# Mutating a minibinder against a Providencia DUF3088 family protein

The target was a DUF3088 family protein from Providencia, possibly a single domain of it.

Target sequence: MKCKLYLLDMGFSDKNYQDDTFFCPDCTMLEGILAKNPRLFNFIEVSYLPFEKPREELVDMCGEENQSLPALILPEGITSSYQTGVYKNTSYISDLSQIIAFLVDTYHIPKQHP

Starting binder: SGKTLTQLLKLFDIYKQVYYFNIYLLIQAEEKLANVDDDSEEAEDIRLLIGFLKMKIERYFNHVKELEAEIAAA

Structure prediction before any mutation:
């Protein structure tokens, strides 16, 4: 089973900011990491979600209170020292630096430069 | 919807640009794949990248169609 990586769409709007559009910096960094390290697709399934909540796919996997993006979802029953939490039997990582550390340690991609 | 017409038009432009840029990247990746040994690690990496590009192309094509409908209904 692959890990599942959820990212925000490449551009989105926010109802609180009339006429503006935005990007997510954290998701954009992971987009670049994926493009530079395509071997990761052997281990990671990537999906995009809209800005608006509820993000039903995340609600189903991580619970209603854990819908932040980016989110890396580990296969059922698999754990990591980098995980943010657990919902039922599913561990998830929702912090960018911990997602990157997991990818480096598990799949041996280059480290983030300090 | 909850979006202003300005937001809809901006998103429409963004998703079209993402769609066309990923088509350009796909064409380049296919050309690179044709110039490497089929059995190489490089060929495997390019095939994986092509899969990622195709997924993005499909998603952003669908977003463009959805926004066309929203703009027409606005």

All structures and binding effects here came from computation rather than measurement.

## Round 1: p.Gln7Glu

Per the model, p.Gln7Glu probably enhanced recognition of the target, and it was kept. In the binder's first helix, Gln7 had hydrogen-bonded to the backbone of target Tyr17 and Asp20. Glutamate bonded to the backbone of target Asp19 instead, still packing against that residue and Ser13. The new bond may have outweighed repulsion from Asp19's negative side chain.

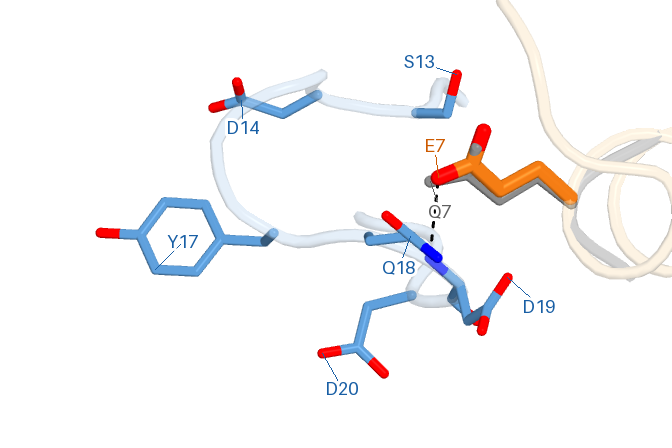
p.Gln7Glu near target Ser13, Tyr17, Asp19 and Asp20, with the old side chain gray, the new one orange and target residues blue. Here and below, any dashes link polar atoms that lie close in one sampled model; the description keeps to bonds found in a majority of the models.

## Round 2: p.Thr6Ile, p.Asp13Ala and p.Arg59His

The variant combining p.Thr6Ile, p.Asp13Ala and p.Arg59His was predicted to outperform the best design so far, and all three were carried forward. Ile6 rested on target Asp19 as threonine had, while binder position 13 had no stable contact before or after. In the second helix, His59 replaced arginine's salt bridge to target Asp9 with a hydrogen bond and still packed on target Tyr48, though without the bond to its backbone. Binder Tyr15 also gained packing on target Asp9, and binder Met55 on target Val46. No single mutation could be credited.

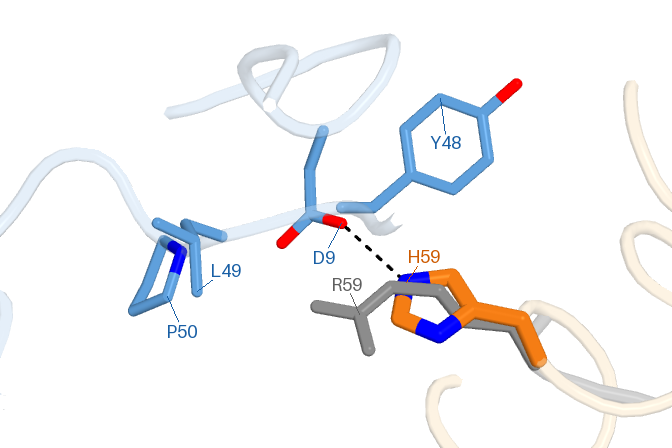
p.Arg59His beside target Asp9 and Tyr48.

## Round 3: p.Lys16Thr

Computed binding stayed about level with p.Lys16Thr, which was not kept. Neither side chain at this first-helix position engaged the target consistently, so there was probably little to lose.

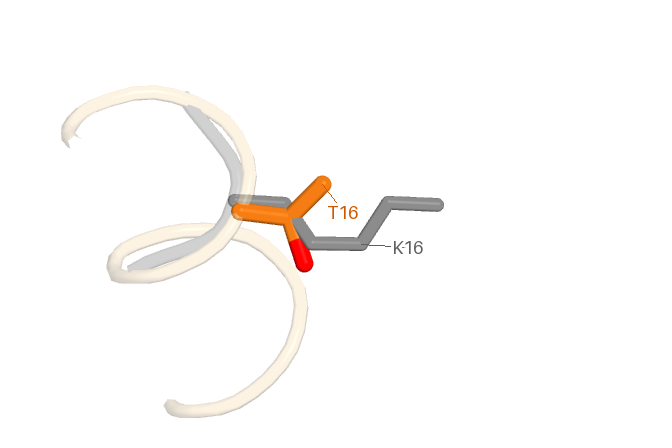
p.Lys16Thr, with no target residue close enough to show.

## Round 4: p.Glu7Gln

The reversion p.Glu7Gln tended to worsen modelled binding, so glutamate stayed. Glutamine still lay against target Ser13 and Asp19 but lacked the bond to Asp19's backbone. As in round 1, the charged residue was preferred despite its acidic neighbor.

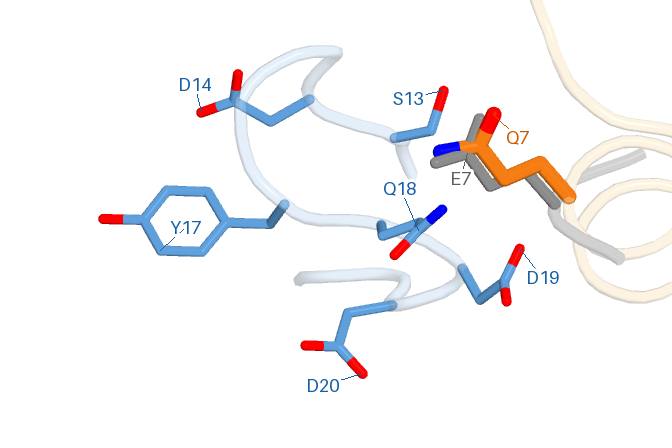
p.Glu7Gln near target Ser13 and Asp19.

## Round 5: p.Ile14Leu

The p.Ile14Leu variant came out with a predicted loss in affinity and was discarded. Ile14, in the first helix, had packed against target Thr21. Leucine met target Gly11 instead, and binder Tyr15 lost its packing on target Asp9. These side chains are isomers, so shape seemed to matter as well as hydrophobicity.

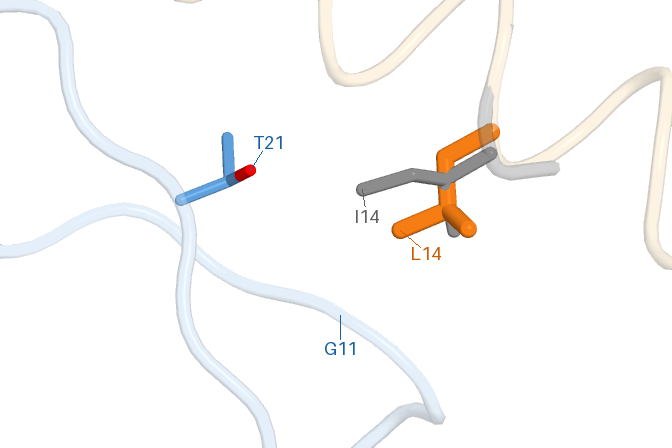
p.Ile14Leu near target Gly11 and Thr21.

## Round 6: p.Ile14Lys

With p.Ile14Lys, the target was expected to be held far more weakly, so isoleucine remained. Lysine abandoned target Thr21 and only grazed Gly11. Binder Thr4 also let go of target Gln18 and Asp19, and binder Ile6 of Asp19. A flexible, charged side chain apparently supported this region poorly.

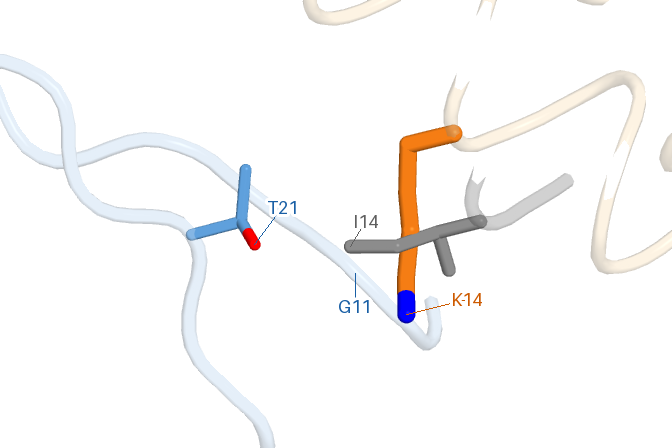
p.Ile14Lys near target Gly11 and Thr21.

## Round 7: p.Phe52Trp

According to the model, p.Phe52Trp probably improved recognition, and it joined the best design so far. Phe52, in the second helix, had packed on target Leu34 and Phe41. Tryptophan kept both, reached target Glu31 and Ala35, and hydrogen-bonded to target Tyr48. Its broader ring and NH donor plausibly more than repaid the lost contact between binder Met55 and target Val46.

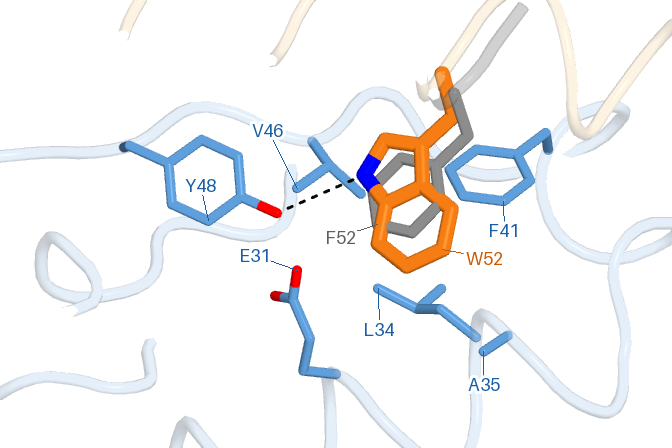
p.Phe52Trp among target Glu31, Leu34, Ala35, Phe41 and Tyr48.

## Round 8: p.Tyr15Phe

The p.Tyr15Phe variant performed on par with the best design so far in the predictions and was not adopted. Removing the hydroxyl cost this first-helix residue its hydrogen bond to the backbone of target Gly11, but the ring still covered target Asp9 and Gly11. The packing seemed to be what counted.

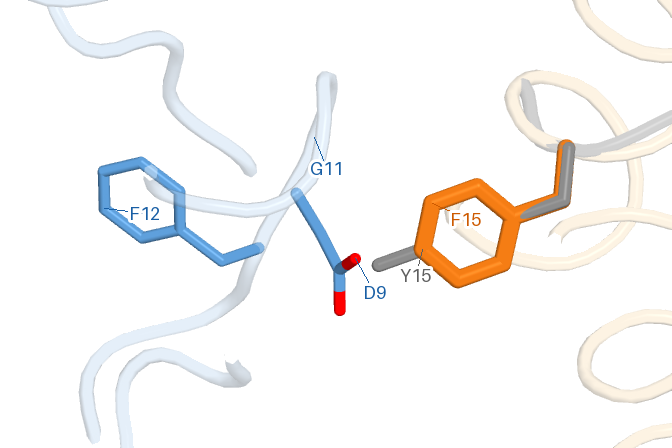
p.Tyr15Phe beside target Asp9 and Gly11.

## Round 9: p.Lys10His, p.Leu48Trp and p.His63Lys

Predicted binding dropped with p.Lys10His, p.Leu48Trp and p.His63Lys together, and the set was rejected. His10 still touched target Thr21 but lacked lysine's bond to the backbone of target Asp19. Trp48 kept leucine's packing on target Pro38, Phe41 and Asn42, adding a hydrogen bond to Asn42. Lys63 formed a salt bridge with target Asp9 in place of histidine's hydrogen bond and packing. The individual effects could not be separated.

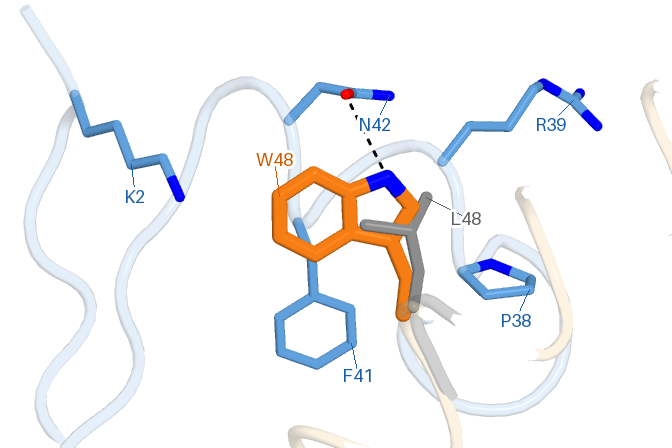
p.Leu48Trp near target Pro38, Phe41 and Asn42.

## Round 10: p.Val18Glu

Next came p.Val18Glu, which sharply worsened modelled binding and was dropped. Both side chains packed on target Met10 from the first helix, but glutamate put a charge against that nonpolar residue, probably at a desolvation cost. Binder Tyr15 also lost its packing on target Asp9, and binder Tyr60 its bond to the Met10 backbone.

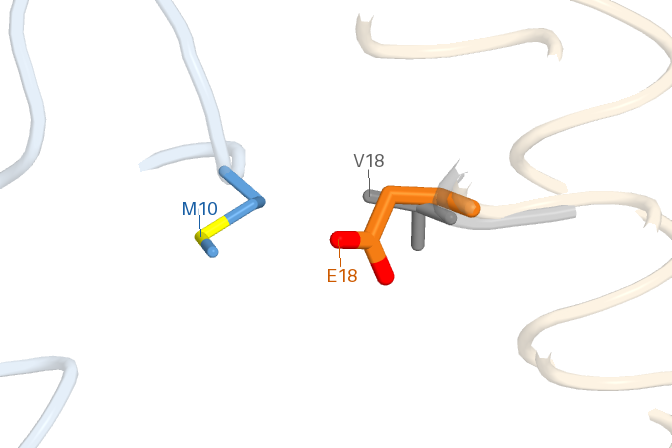
p.Val18Glu against target Met10.

## Round 11: p.Leu48Tyr

For p.Leu48Tyr, the prediction was a loss in affinity, so leucine stayed. Tyrosine retained this second-helix position's packing on target Pro38, Phe41 and Asn42, reached Arg39, and hydrogen-bonded to Asn42. The contacts did not explain the decline, though a bulky ring may have fitted less comfortably.

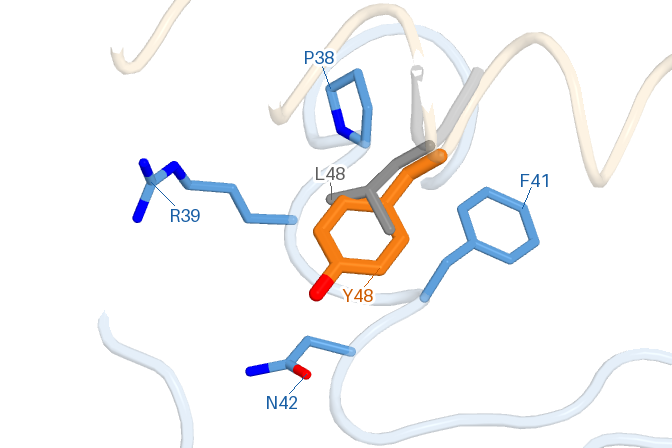
p.Leu48Tyr near target Pro38, Arg39, Phe41 and Asn42.

## Round 12: p.Lys3Leu, p.Glu7Tyr and p.Leu49Thr

Adopting p.Lys3Leu, p.Glu7Tyr and p.Leu49Thr was expected to loosen the hold on the target greatly, so none was kept. Leu3, in the binder's N-terminal loop, lost lysine's salt bridge to target Glu52. Tyr7 left target Asp19, packed on target Ser13, Asp14 and Lys15, and hydrogen-bonded to target Glu52. Binder position 49 only brushed target Pro38 either way. Binder Leu48 gained target Arg39, but binder Thr4 and Ile6 lost their contacts with the Gln18–Asp19 stretch.

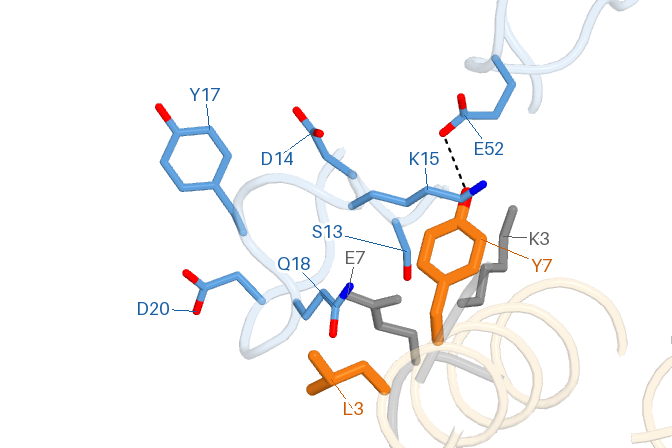
p.Glu7Tyr and p.Lys3Leu near target Ser13, Asp14, Lys15 and Glu52.

## Round 13: p.Glu7Tyr

Per the model, p.Glu7Tyr alone probably impaired recognition severely, and it was discarded. Tyrosine kept only target Ser13, giving up Asp19, and binder Thr4 and Ile6 again lost their contacts. The ring seemed too large to sit against this target loop as glutamate had, and this mutation could have accounted for much of round 12's decline.

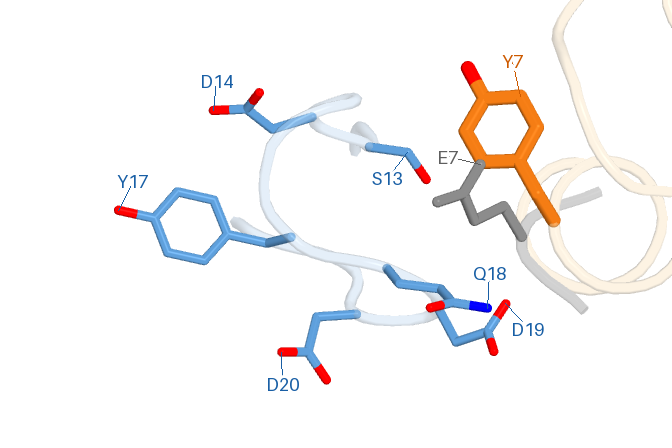
p.Glu7Tyr near target Ser13 and Asp19.

## Round 14: p.Lys10Gln, p.Asp45Gln and p.Trp52Phe

The variant with p.Lys10Gln, p.Asp45Gln and p.Trp52Phe was predicted to do worse than the best design so far and was set aside. Gln10 kept target Thr21 but lost the bond to target Asp19's backbone. Binder position 45 moved from target Pro38 to Arg39, bonding to its backbone. Phe52 kept target Leu34 and Phe41 and gained Val46, but gave up Glu31, Ala35 and the Tyr48 bond. Binder Leu48 and Met55 picked up target Arg39 and Val46, respectively. Given round 7, losing tryptophan likely contributed.

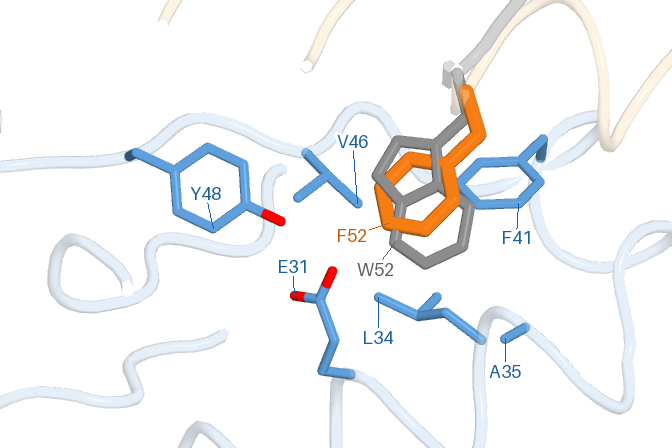
p.Trp52Phe among target Glu31, Leu34, Ala35, Phe41, Val46 and Tyr48.

## Round 15: p.Glu7Val, p.Leu11Ser and p.Trp52Ile

Computed binding fell steeply with p.Glu7Val, p.Leu11Ser and p.Trp52Ile, and none was retained. The variant could not be placed reliably on the target, so its contacts were unknown. It had replaced Glu7's bonding group, shortened Leu11 where it met target Phe12 and Thr21, and removed Trp52's ring, possibly weakening both helices' grip at once.

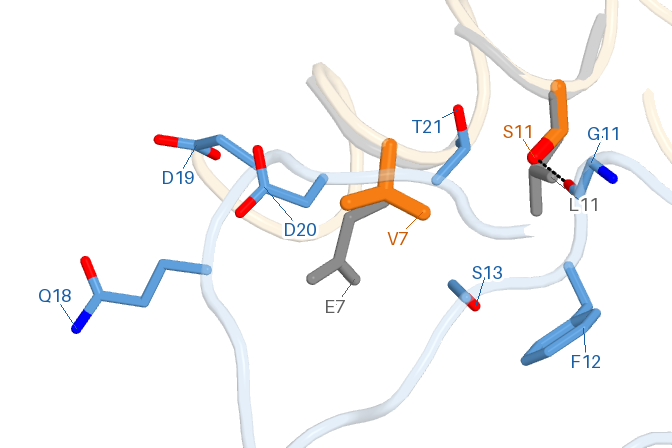
p.Glu7Val and p.Leu11Ser near target Phe12, Ser13, Asp19 and Thr21.

## Round 16: p.Tyr15Glu

The mutation p.Tyr15Glu tended to weaken modelled binding and was rejected. Glutamate made only glancing contact with target Met10 and Gly11, losing tyrosine's packing and backbone bond. Since phenylalanine had been tolerated, the missing ring was the likelier cause, perhaps alongside repulsion from target Asp9.

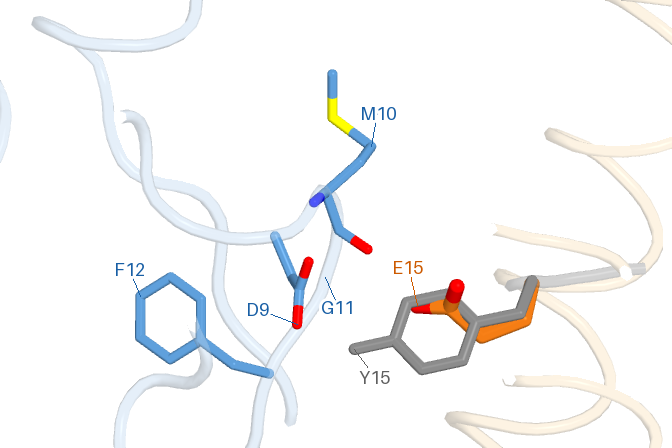
p.Tyr15Glu near target Asp9, Met10 and Gly11.

## Round 17: p.Asn62Gly

The p.Asn62Gly variant showed essentially no change in predicted affinity, and asparagine stayed. This second-helix position had no lasting target contact with either residue. Glycine generally destabilizes helices, but no binding penalty was evident here.

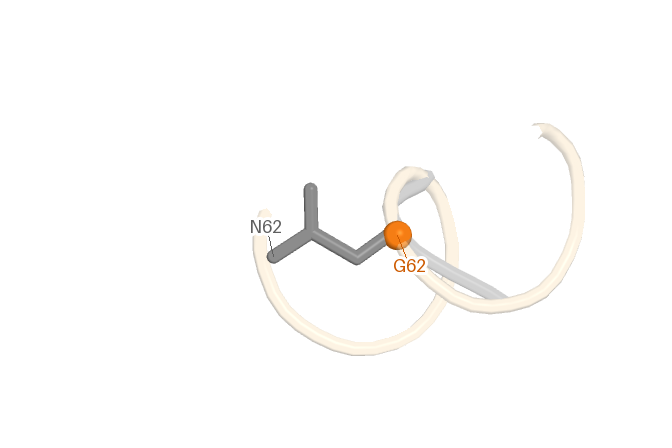
p.Asn62Gly, with no target residue near enough to draw.

## Round 18: p.Leu11Pro

With p.Leu11Pro, the target was expected to be held more weakly, so leucine remained. Proline lost target Phe12 and Thr21 and scarcely reached Ser13. New packing by binder Ile14, Leu49 and Tyr60 came with the loss of binder Lys3's salt bridge and Thr4's contacts. Lacking a backbone NH, proline may have distorted the first helix.

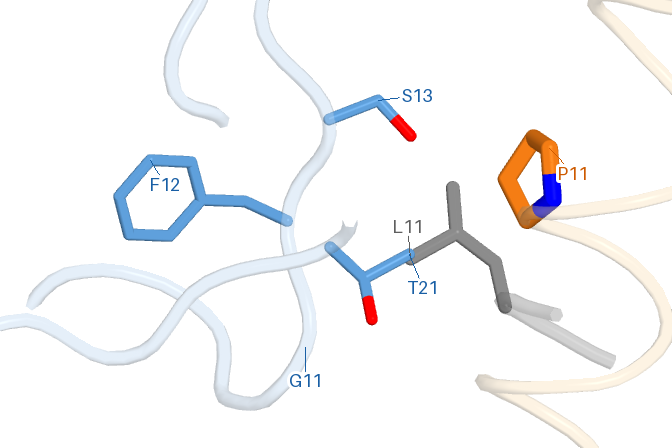
p.Leu11Pro near target Phe12, Ser13 and Thr21.

## Round 19: p.Lys56Asn

In the model, p.Lys56Asn probably impaired recognition badly, and it was not kept. From the second helix, Lys56 had formed a salt bridge with target Glu31 and packed on target Tyr48. The shorter, neutral asparagine only hydrogen-bonded to Tyr48, while binder Trp52 lost its own bond there and binder Tyr15 came off target Asp9. Both charge and reach seemed important.

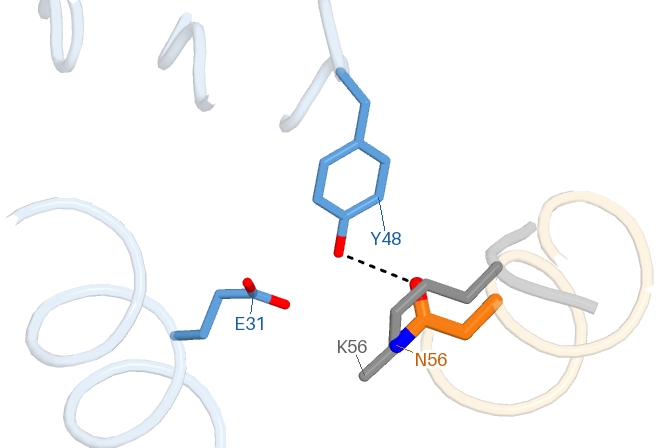
p.Lys56Asn beside target Glu31 and Tyr48.

## The final design and what the target wants

The best design overall came from round 7 and carried p.Thr6Ile, p.Gln7Glu, p.Asp13Ala, p.Phe52Trp and p.Arg59His. It was predicted to bind far better than the starting binder, with a confidently modelled interface.

Final binder: SGKTLIELLKLFAIYKQVYYFNIYLLIQAEEKLANVDDDSEEAEDIRLLIGWLKMKIEHYFNHVKELEAEIAAA

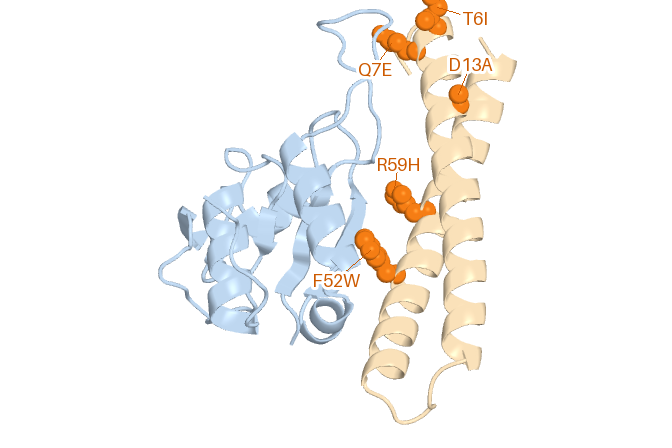
The final complex, with the target pale blue, the binder pale orange and side chains that differ from the start as orange spheres.

Along the binder's first helix, the predictions favored close packing on the target's loops: Leu11 on target Phe12 and Thr21, Ile14 on Thr21, an aromatic ring at position 15 over target Asp9 and Gly11, and nonpolar Val18 on target Met10. Position 7 did best as glutamate, bonded to the backbone of target Asp19.

Along the second helix, they favored Trp52 across target Leu34, Phe41 and Tyr48, a long, positive Lys56 reaching target Glu31, and compact Leu48 against target Pro38, Phe41 and Asn42. Binder Lys3, Lys10, His59 and His63 supplied polar contacts but were never changed alone, while positions 16 and 62 tolerated the substitutions tried.

The predictions argued against tyrosine at binder positions 7 and 48, proline at 11, even leucine at 14, charged replacements at 14, 15 and 18, and a short, neutral residue at 56.